Engineer: How can a small helical protein grip a site that mixes greasy phenylalanine and leucine side chains with charged groups and exposed backbone? The target is a Knr4/Smi1-like domain-containing protein from Ligilactobacillus.

Target sequence: MTAESIISMLKEISDNGNKKYPVTDFGGVFNFRITFFDKIPNDVANKLIELNLPDEVIELLRYTNGLNLFEDEFKGMELGGPVCKIYSGQEILQRYQESIDKDLIPILLFRDYGEMCINIRNYKQKKDYLTYPGMEMDKCFKCTFLKWLEMFIVANGNAFWEWNF

Starting minibinder, 79 residues: SEMEELAERMEKVAEKVLEEDPKGGKYTKPYMNRVKNKLSEAYDETDDPEEQKEYAEELKAKLRYAEALLKLIRRRKKR

Analyst: It must cover the nonpolar patches while giving polar groups suitable partners, here using its second and third helices. The structures and binding effects are all computed, and only experiments could confirm them.

Engineer: What does p.Lys53Glu + p.Lys78Arg do to the binder? Neither lysine has a steady target contact.

Analyst: Predicted binding is essentially unchanged. Neither replacement engages the target, so the starting sequence remains the working design.

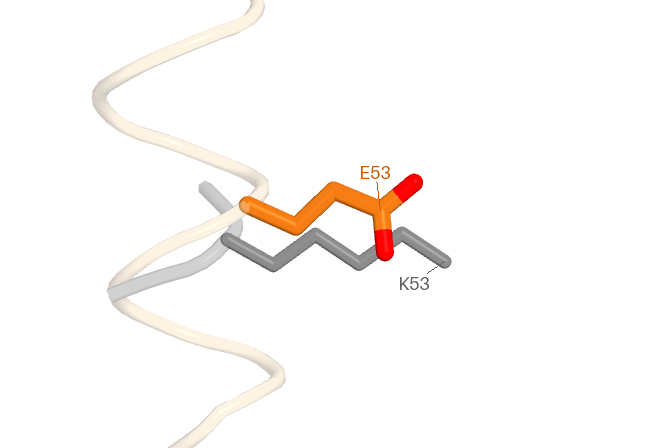
The p.Lys53Glu site has no target residue close enough to draw; close-ups show old side chains gray, new ones orange and target residues blue. These views use one predicted model apiece and draw its polar contacts as dashes; the discussion ignores those that don't recur across predictions.

Engineer: Binder Tyr65 packs on target Phe26 and hydrogen-bonds to Arg111 and Asp112. What about p.Tyr65Lys?

Analyst: This variant is predicted to bind more tightly and becomes the working design. Lys65 forms a salt bridge with target Asp25 and packs on Phe26 and Phe30. Lysine probably suits the spot because its hydrocarbon stem can lie against rings while its charged tip stays exposed.

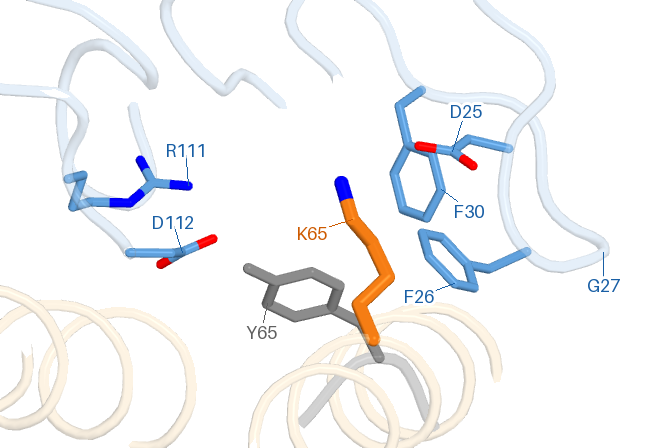
The p.Tyr65Lys mutation beside target Asp25, Phe26, Phe30, Arg111 and Asp112.

Engineer: And p.Glu54Lys + p.Ala68Thr? Binder Glu54 pairs with target Lys75, and Ala68 rests on target Phe26.

Analyst: The prediction is weaker binding. Lys54 puts like charges together, although binder Glu51 takes over the salt bridge, and Thr68 has no steady contact. Either change could be responsible.

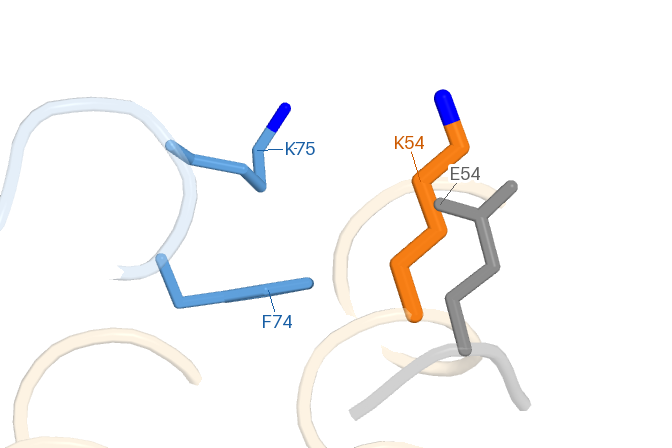
The p.Glu54Lys mutation near target Phe74 and Lys75.

Engineer: Binder Thr28 hydrogen-bonds to the backbone of target Arg111. How does p.Thr28Ala fare?

Analyst: It is predicted to bind about equally well. Alanine only grazes target Arg111 and Asp112, suggesting that the hydrogen bond adds little. Thr28 stays.

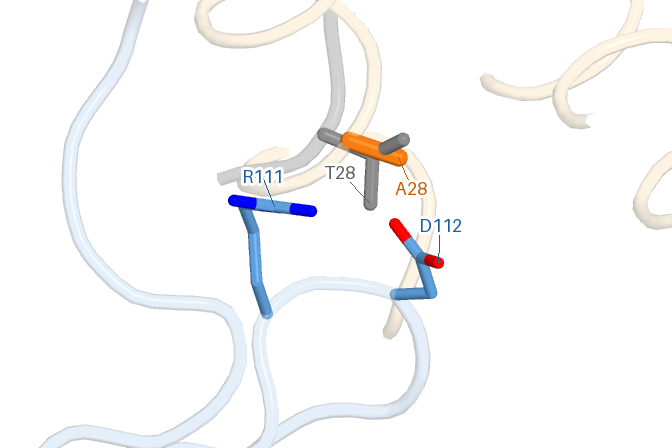
The p.Thr28Ala mutation near target Arg111 and Asp112.

Engineer: What happens with p.Ala61Lys, where the alanine touches target Phe30?

Analyst: Modelled binding holds level, and the mutation is left behind. Lysine keeps that packing and hydrogen-bonds to the backbone of target Val29, but binder Arg79 loses its salt bridge to target Glu162. Gains and losses may cancel.

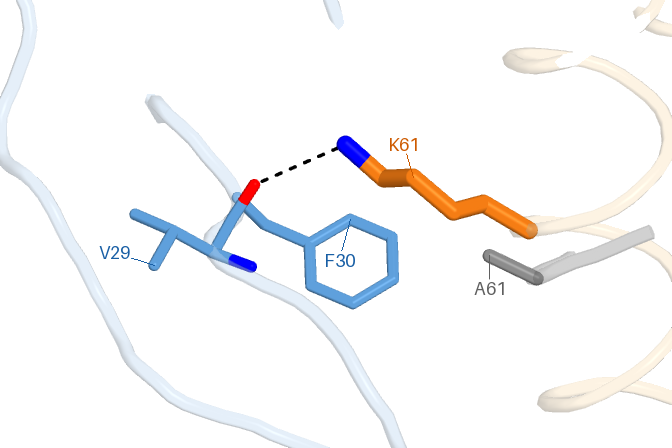
The p.Ala61Lys mutation beside target Val29 and Phe30.

Engineer: Binder Leu69 lies against target Asp112 and Tyr113. What does p.Leu69His do?

Analyst: The variant is predicted to bind more weakly. Histidine finds no steady contact, the binder shifts, and its Tyr27, Thr28 and Leu72 lose interactions. Leucine's nonpolar shape seems to help seat the binder.

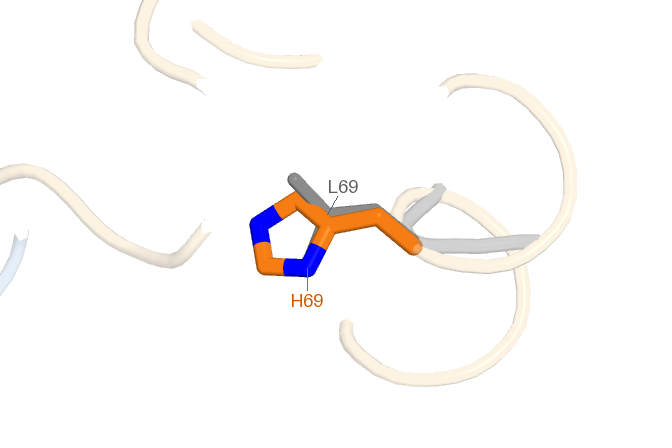
The p.Leu69His site, with the old binder overlaid on the new pose and no target residue close enough to draw.

Engineer: Next is p.Ala61Leu + p.Lys62Tyr. Both old residues touch target Phe30, and Lys62 also forms a salt bridge with target Asp72.

Analyst: Tighter binding is predicted, making this the working design. Leu61 covers target Phe26, Gly28 and Phe30. Tyr62 packs on target Phe30, Asp72 and Leu79, hydrogen-bonding to the aspartate. Broader nonpolar coverage plausibly explains the gain, though the two mutations share the credit. Binder Lys65 loses its salt bridge and now sits near the like charge of target Arg111.

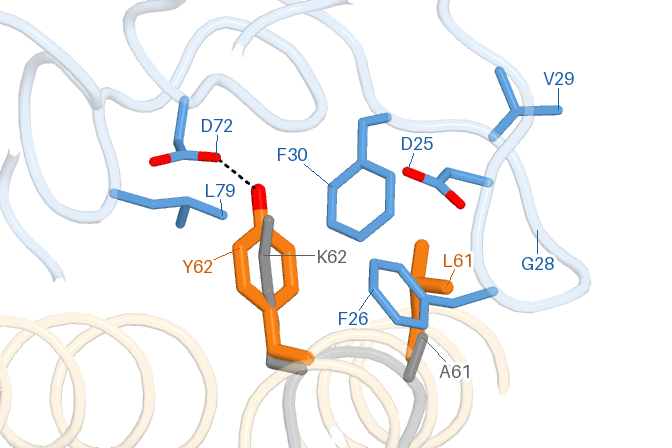
The p.Ala61Leu + p.Lys62Tyr mutations among target Phe26, Gly28, Phe30, Asp72 and Leu79.

Engineer: What about p.Tyr31Glu + p.Tyr55Phe? Tyr31 packs on target Gly80 and Arg111, hydrogen-bonding to the latter, while Tyr55 lies on target Phe74 and Lys75.

Analyst: This one is predicted to bind much more weakly. Phe55 preserves its packing, but Glu31 merely rests on target Arg111, and binder Arg34 loses its hydrogen bond to the Gly80 backbone. Losing the ring at 31 is the likelier cause, though it isn't isolated.

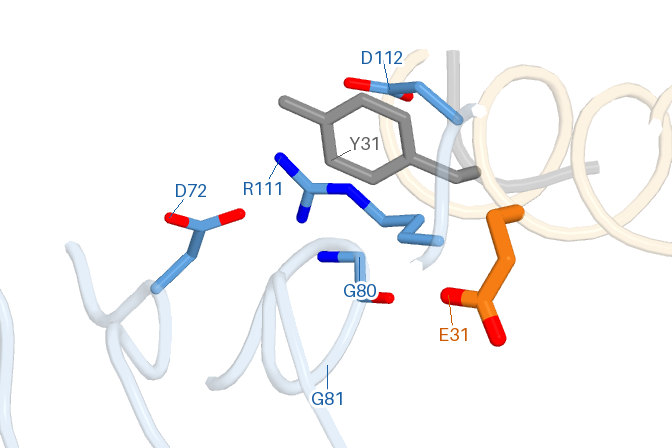
The p.Tyr31Glu mutation near target Asp72, Gly80 and Arg111.

Engineer: Binder Arg34 has that bond to target Gly80, and Glu58 packs on target Phe74. How does p.Arg34Trp + p.Glu58Asn compare?

Analyst: Predicted binding weakens. Asn58 still touches Phe74, while Trp34 packs on target Leu79 and Gly80 and bonds to the Glu78 backbone. Binder Lys38, however, loses its hold on target Met77 and Glu78, so the bulky ring may displace a useful neighbor.

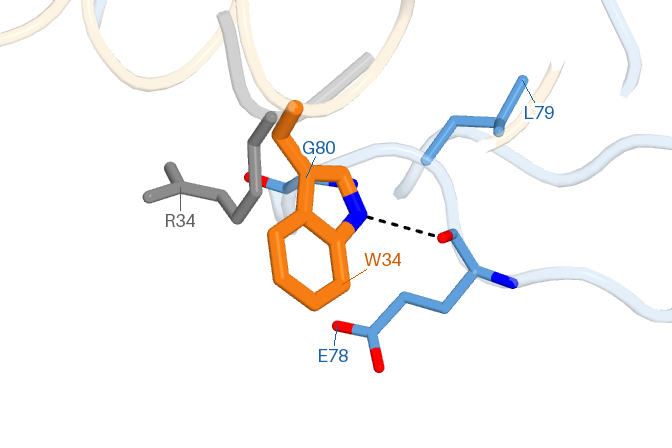
The p.Arg34Trp mutation beside target Glu78, Leu79 and Gly80.

Engineer: Does p.Lys71Arg matter, given that this lysine makes no lasting target contact?

Analyst: No real change in affinity is predicted. Arginine keeps the charge and also stays clear of the target. The working design stands.

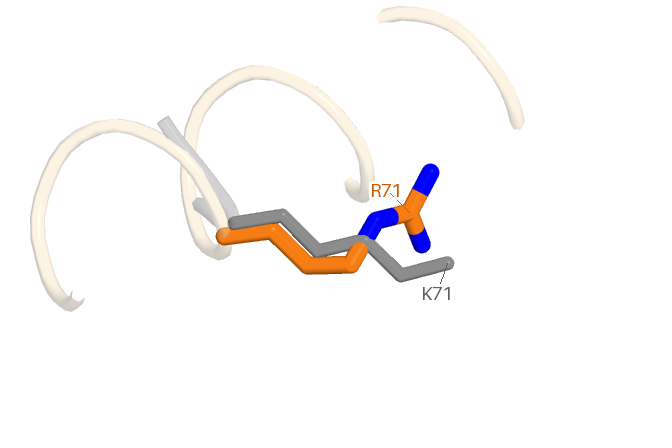
The p.Lys71Arg site, with no target residue within drawing range.

Engineer: Consider p.Thr28Arg + p.Tyr31Asp. Both old residues hydrogen-bond to target Arg111, and the tyrosine also covers Gly80.

Analyst: The variant is predicted to bind about as well, and isn't kept. The pose shifts, leaving Asp31 with little contact. Arg28 forms a salt bridge with target Asp25, packs on Phe32, Val83 and Gly157, and hydrogen-bonds to Asn156 and Asn158. That different arrangement may compensate for the missing tyrosine.

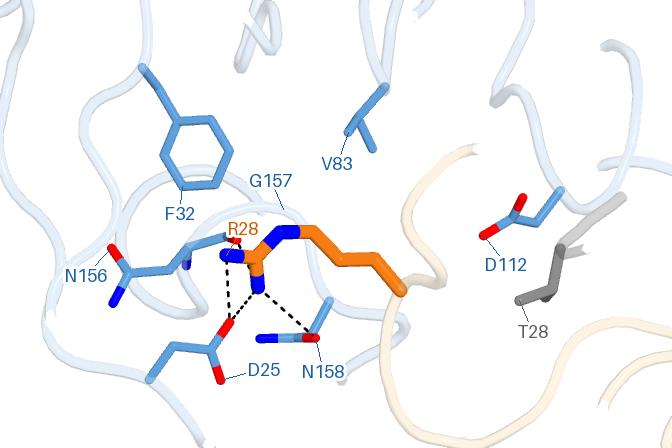
The p.Thr28Arg mutation near target Asp25, Phe32, Val83 and Asn158, with the old binder overlaid on the new pose.

Engineer: And p.Met32Ile + p.Lys65Tyr? Met32 has no steady target contact, while Lys65 lies across target Phe26 and Phe30.

Analyst: A large loss of affinity is predicted. Ile32 stays off the interface. Tyr65 touches both rings and hydrogen-bonds to target Asp112, but binder Leu61 and Arg64 lose contact with Phe26. Tyrosine may crowd its neighbors, consistent with the earlier comparison at 65, though isoleucine could contribute.

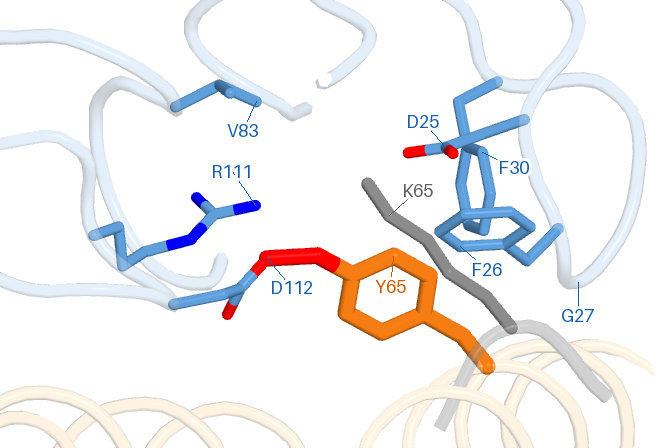
The p.Lys65Tyr mutation near target Phe26, Phe30 and Asp112.

Engineer: What of p.Tyr62Arg + p.Lys65Tyr? That replaces the same lysine and the tyrosine touching target Phe30, Asp72 and Leu79.

Analyst: Far weaker binding is predicted. No reliable pose emerges, so contacts cannot explain the result. It fits a preference for Tyr62 and Lys65 without separating their effects.

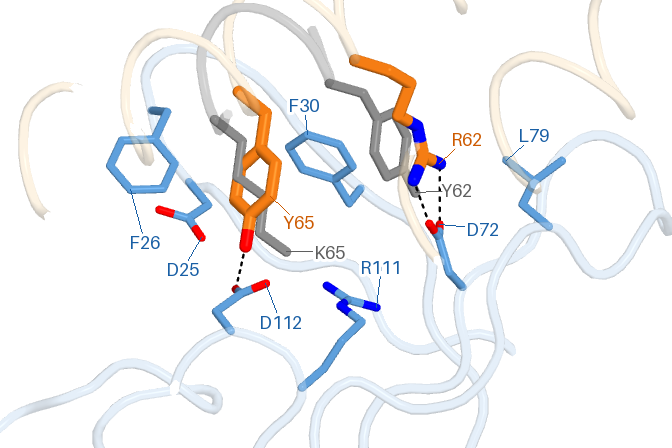
The p.Tyr62Arg + p.Lys65Tyr mutations with target Phe26, Phe30, Asp72 and Leu79.

Engineer: Binder Tyr27 packs on target Leu109 and Gly114, and Tyr31 on Gly80 and Arg111. What follows from p.Tyr27Gln + p.Tyr31Leu?

Analyst: The pair is predicted to bind more weakly. Gln27 keeps only target Leu109, and Leu31 only Arg111, without the hydrogen bond. Both glycine contacts disappear, perhaps because flat rings cover exposed backbone better.

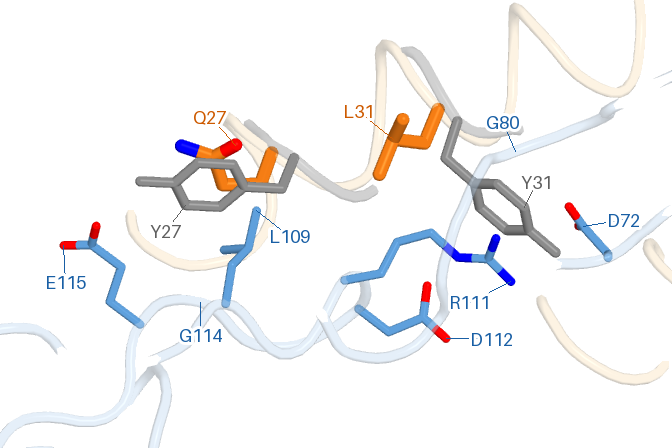
The p.Tyr27Gln + p.Tyr31Leu mutations near target Gly80, Leu109, Arg111 and Gly114.

Engineer: How about p.Lys71Ala + p.Leu72Gln? Lys71 is off the interface, and Leu72 touches target Glu162.

Analyst: The variant is predicted to bind more tightly and takes over as the working design. Gln72 keeps the packing and adds a hydrogen bond to Glu162; an amide probably suits that carboxylate better than leucine does. Ala71 makes no steady contact, but could help by favoring the helix.

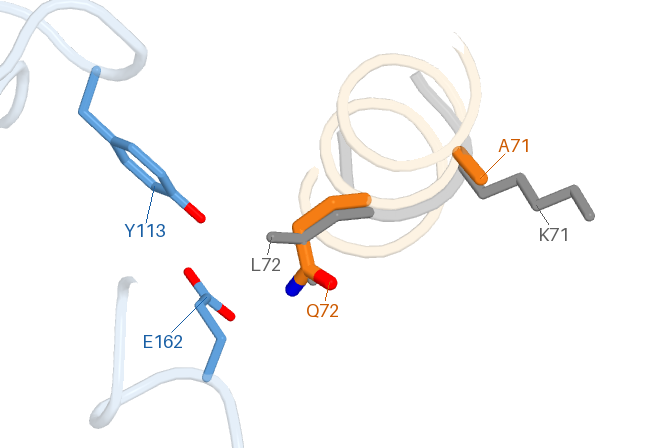
The p.Lys71Ala + p.Leu72Gln mutations with target Tyr113 and Glu162.

Engineer: What does p.Glu54Asp + p.Arg64Met do? Glu54 pairs with target Lys75, and Arg64 hydrogen-bonds to the target's Phe26 backbone.

Analyst: Modelled binding is weaker. Asp54 retains the salt bridge and packs on target Phe74 and Lys75, whereas Met64 only brushes Phe26. The lost backbone bond is a plausible cause, as is aspartate's poorer fit in helices.

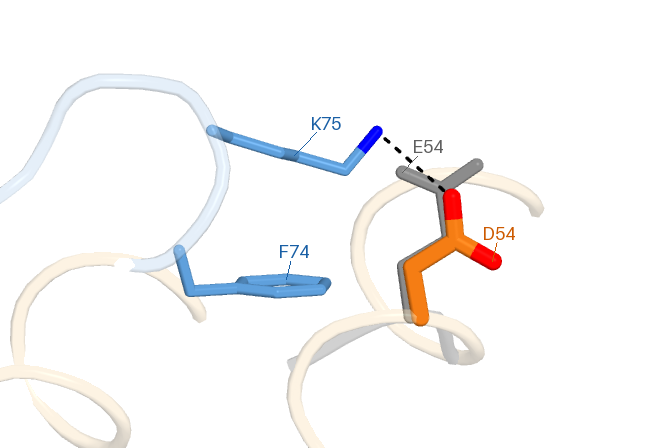
The p.Glu54Asp mutation beside target Phe74 and Lys75.

Engineer: Which design comes out best overall?

Analyst: The one carrying p.Ala61Leu + p.Lys62Tyr + p.Tyr65Lys + p.Lys71Ala + p.Leu72Gln. It is predicted to bind much more tightly than the start, with a confidently modelled interface.

Final sequence: SEMEELAERMEKVAEKVLEEDPKGGKYTKPYMNRVKNKLSEAYDETDDPEEQKEYAEELKLYLRKAEALLAQIRRRKKR

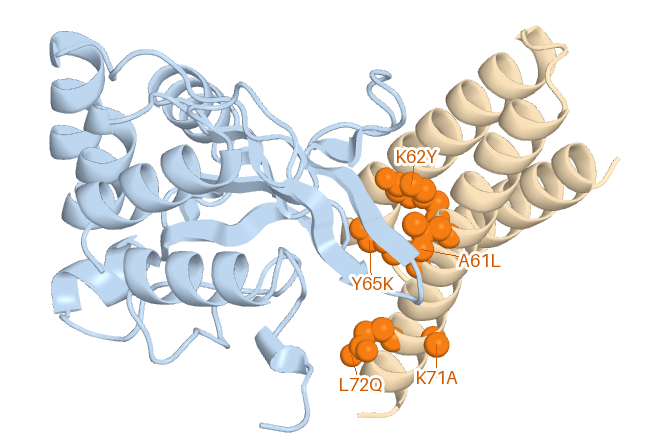
The final complex, with the target pale blue, the binder pale orange and side chains that differ from the start as orange spheres.

Engineer: So what does this target want from a binder?

Analyst: The predictions favor covering target Phe26 and Phe30 with nonpolar Leu61, aromatic Tyr62 and the flexible stem of Lys65, with Tyr62 also bonding to target Asp72. Binder Leu69 appears to steady the pose. In that pose, tyrosines at binder 27 and 31 suit the surfaces around target Gly114 and Gly80, while binder Val35, Leu39 and Ala42 cover target Leu79 and Met77.

Around this packing, they favor matched polar groups: binder Glu54 for target Lys75, Gln72 for target Glu162, and Arg34, Lys38 and Arg64 for exposed backbone. They argue against tyrosine at binder 65 and histidine at 69. Less certainly, since these mutations come in pairs, they discourage tryptophan at 34, lysine at 54, and giving up the ring at 31 or 62 without compensating contacts.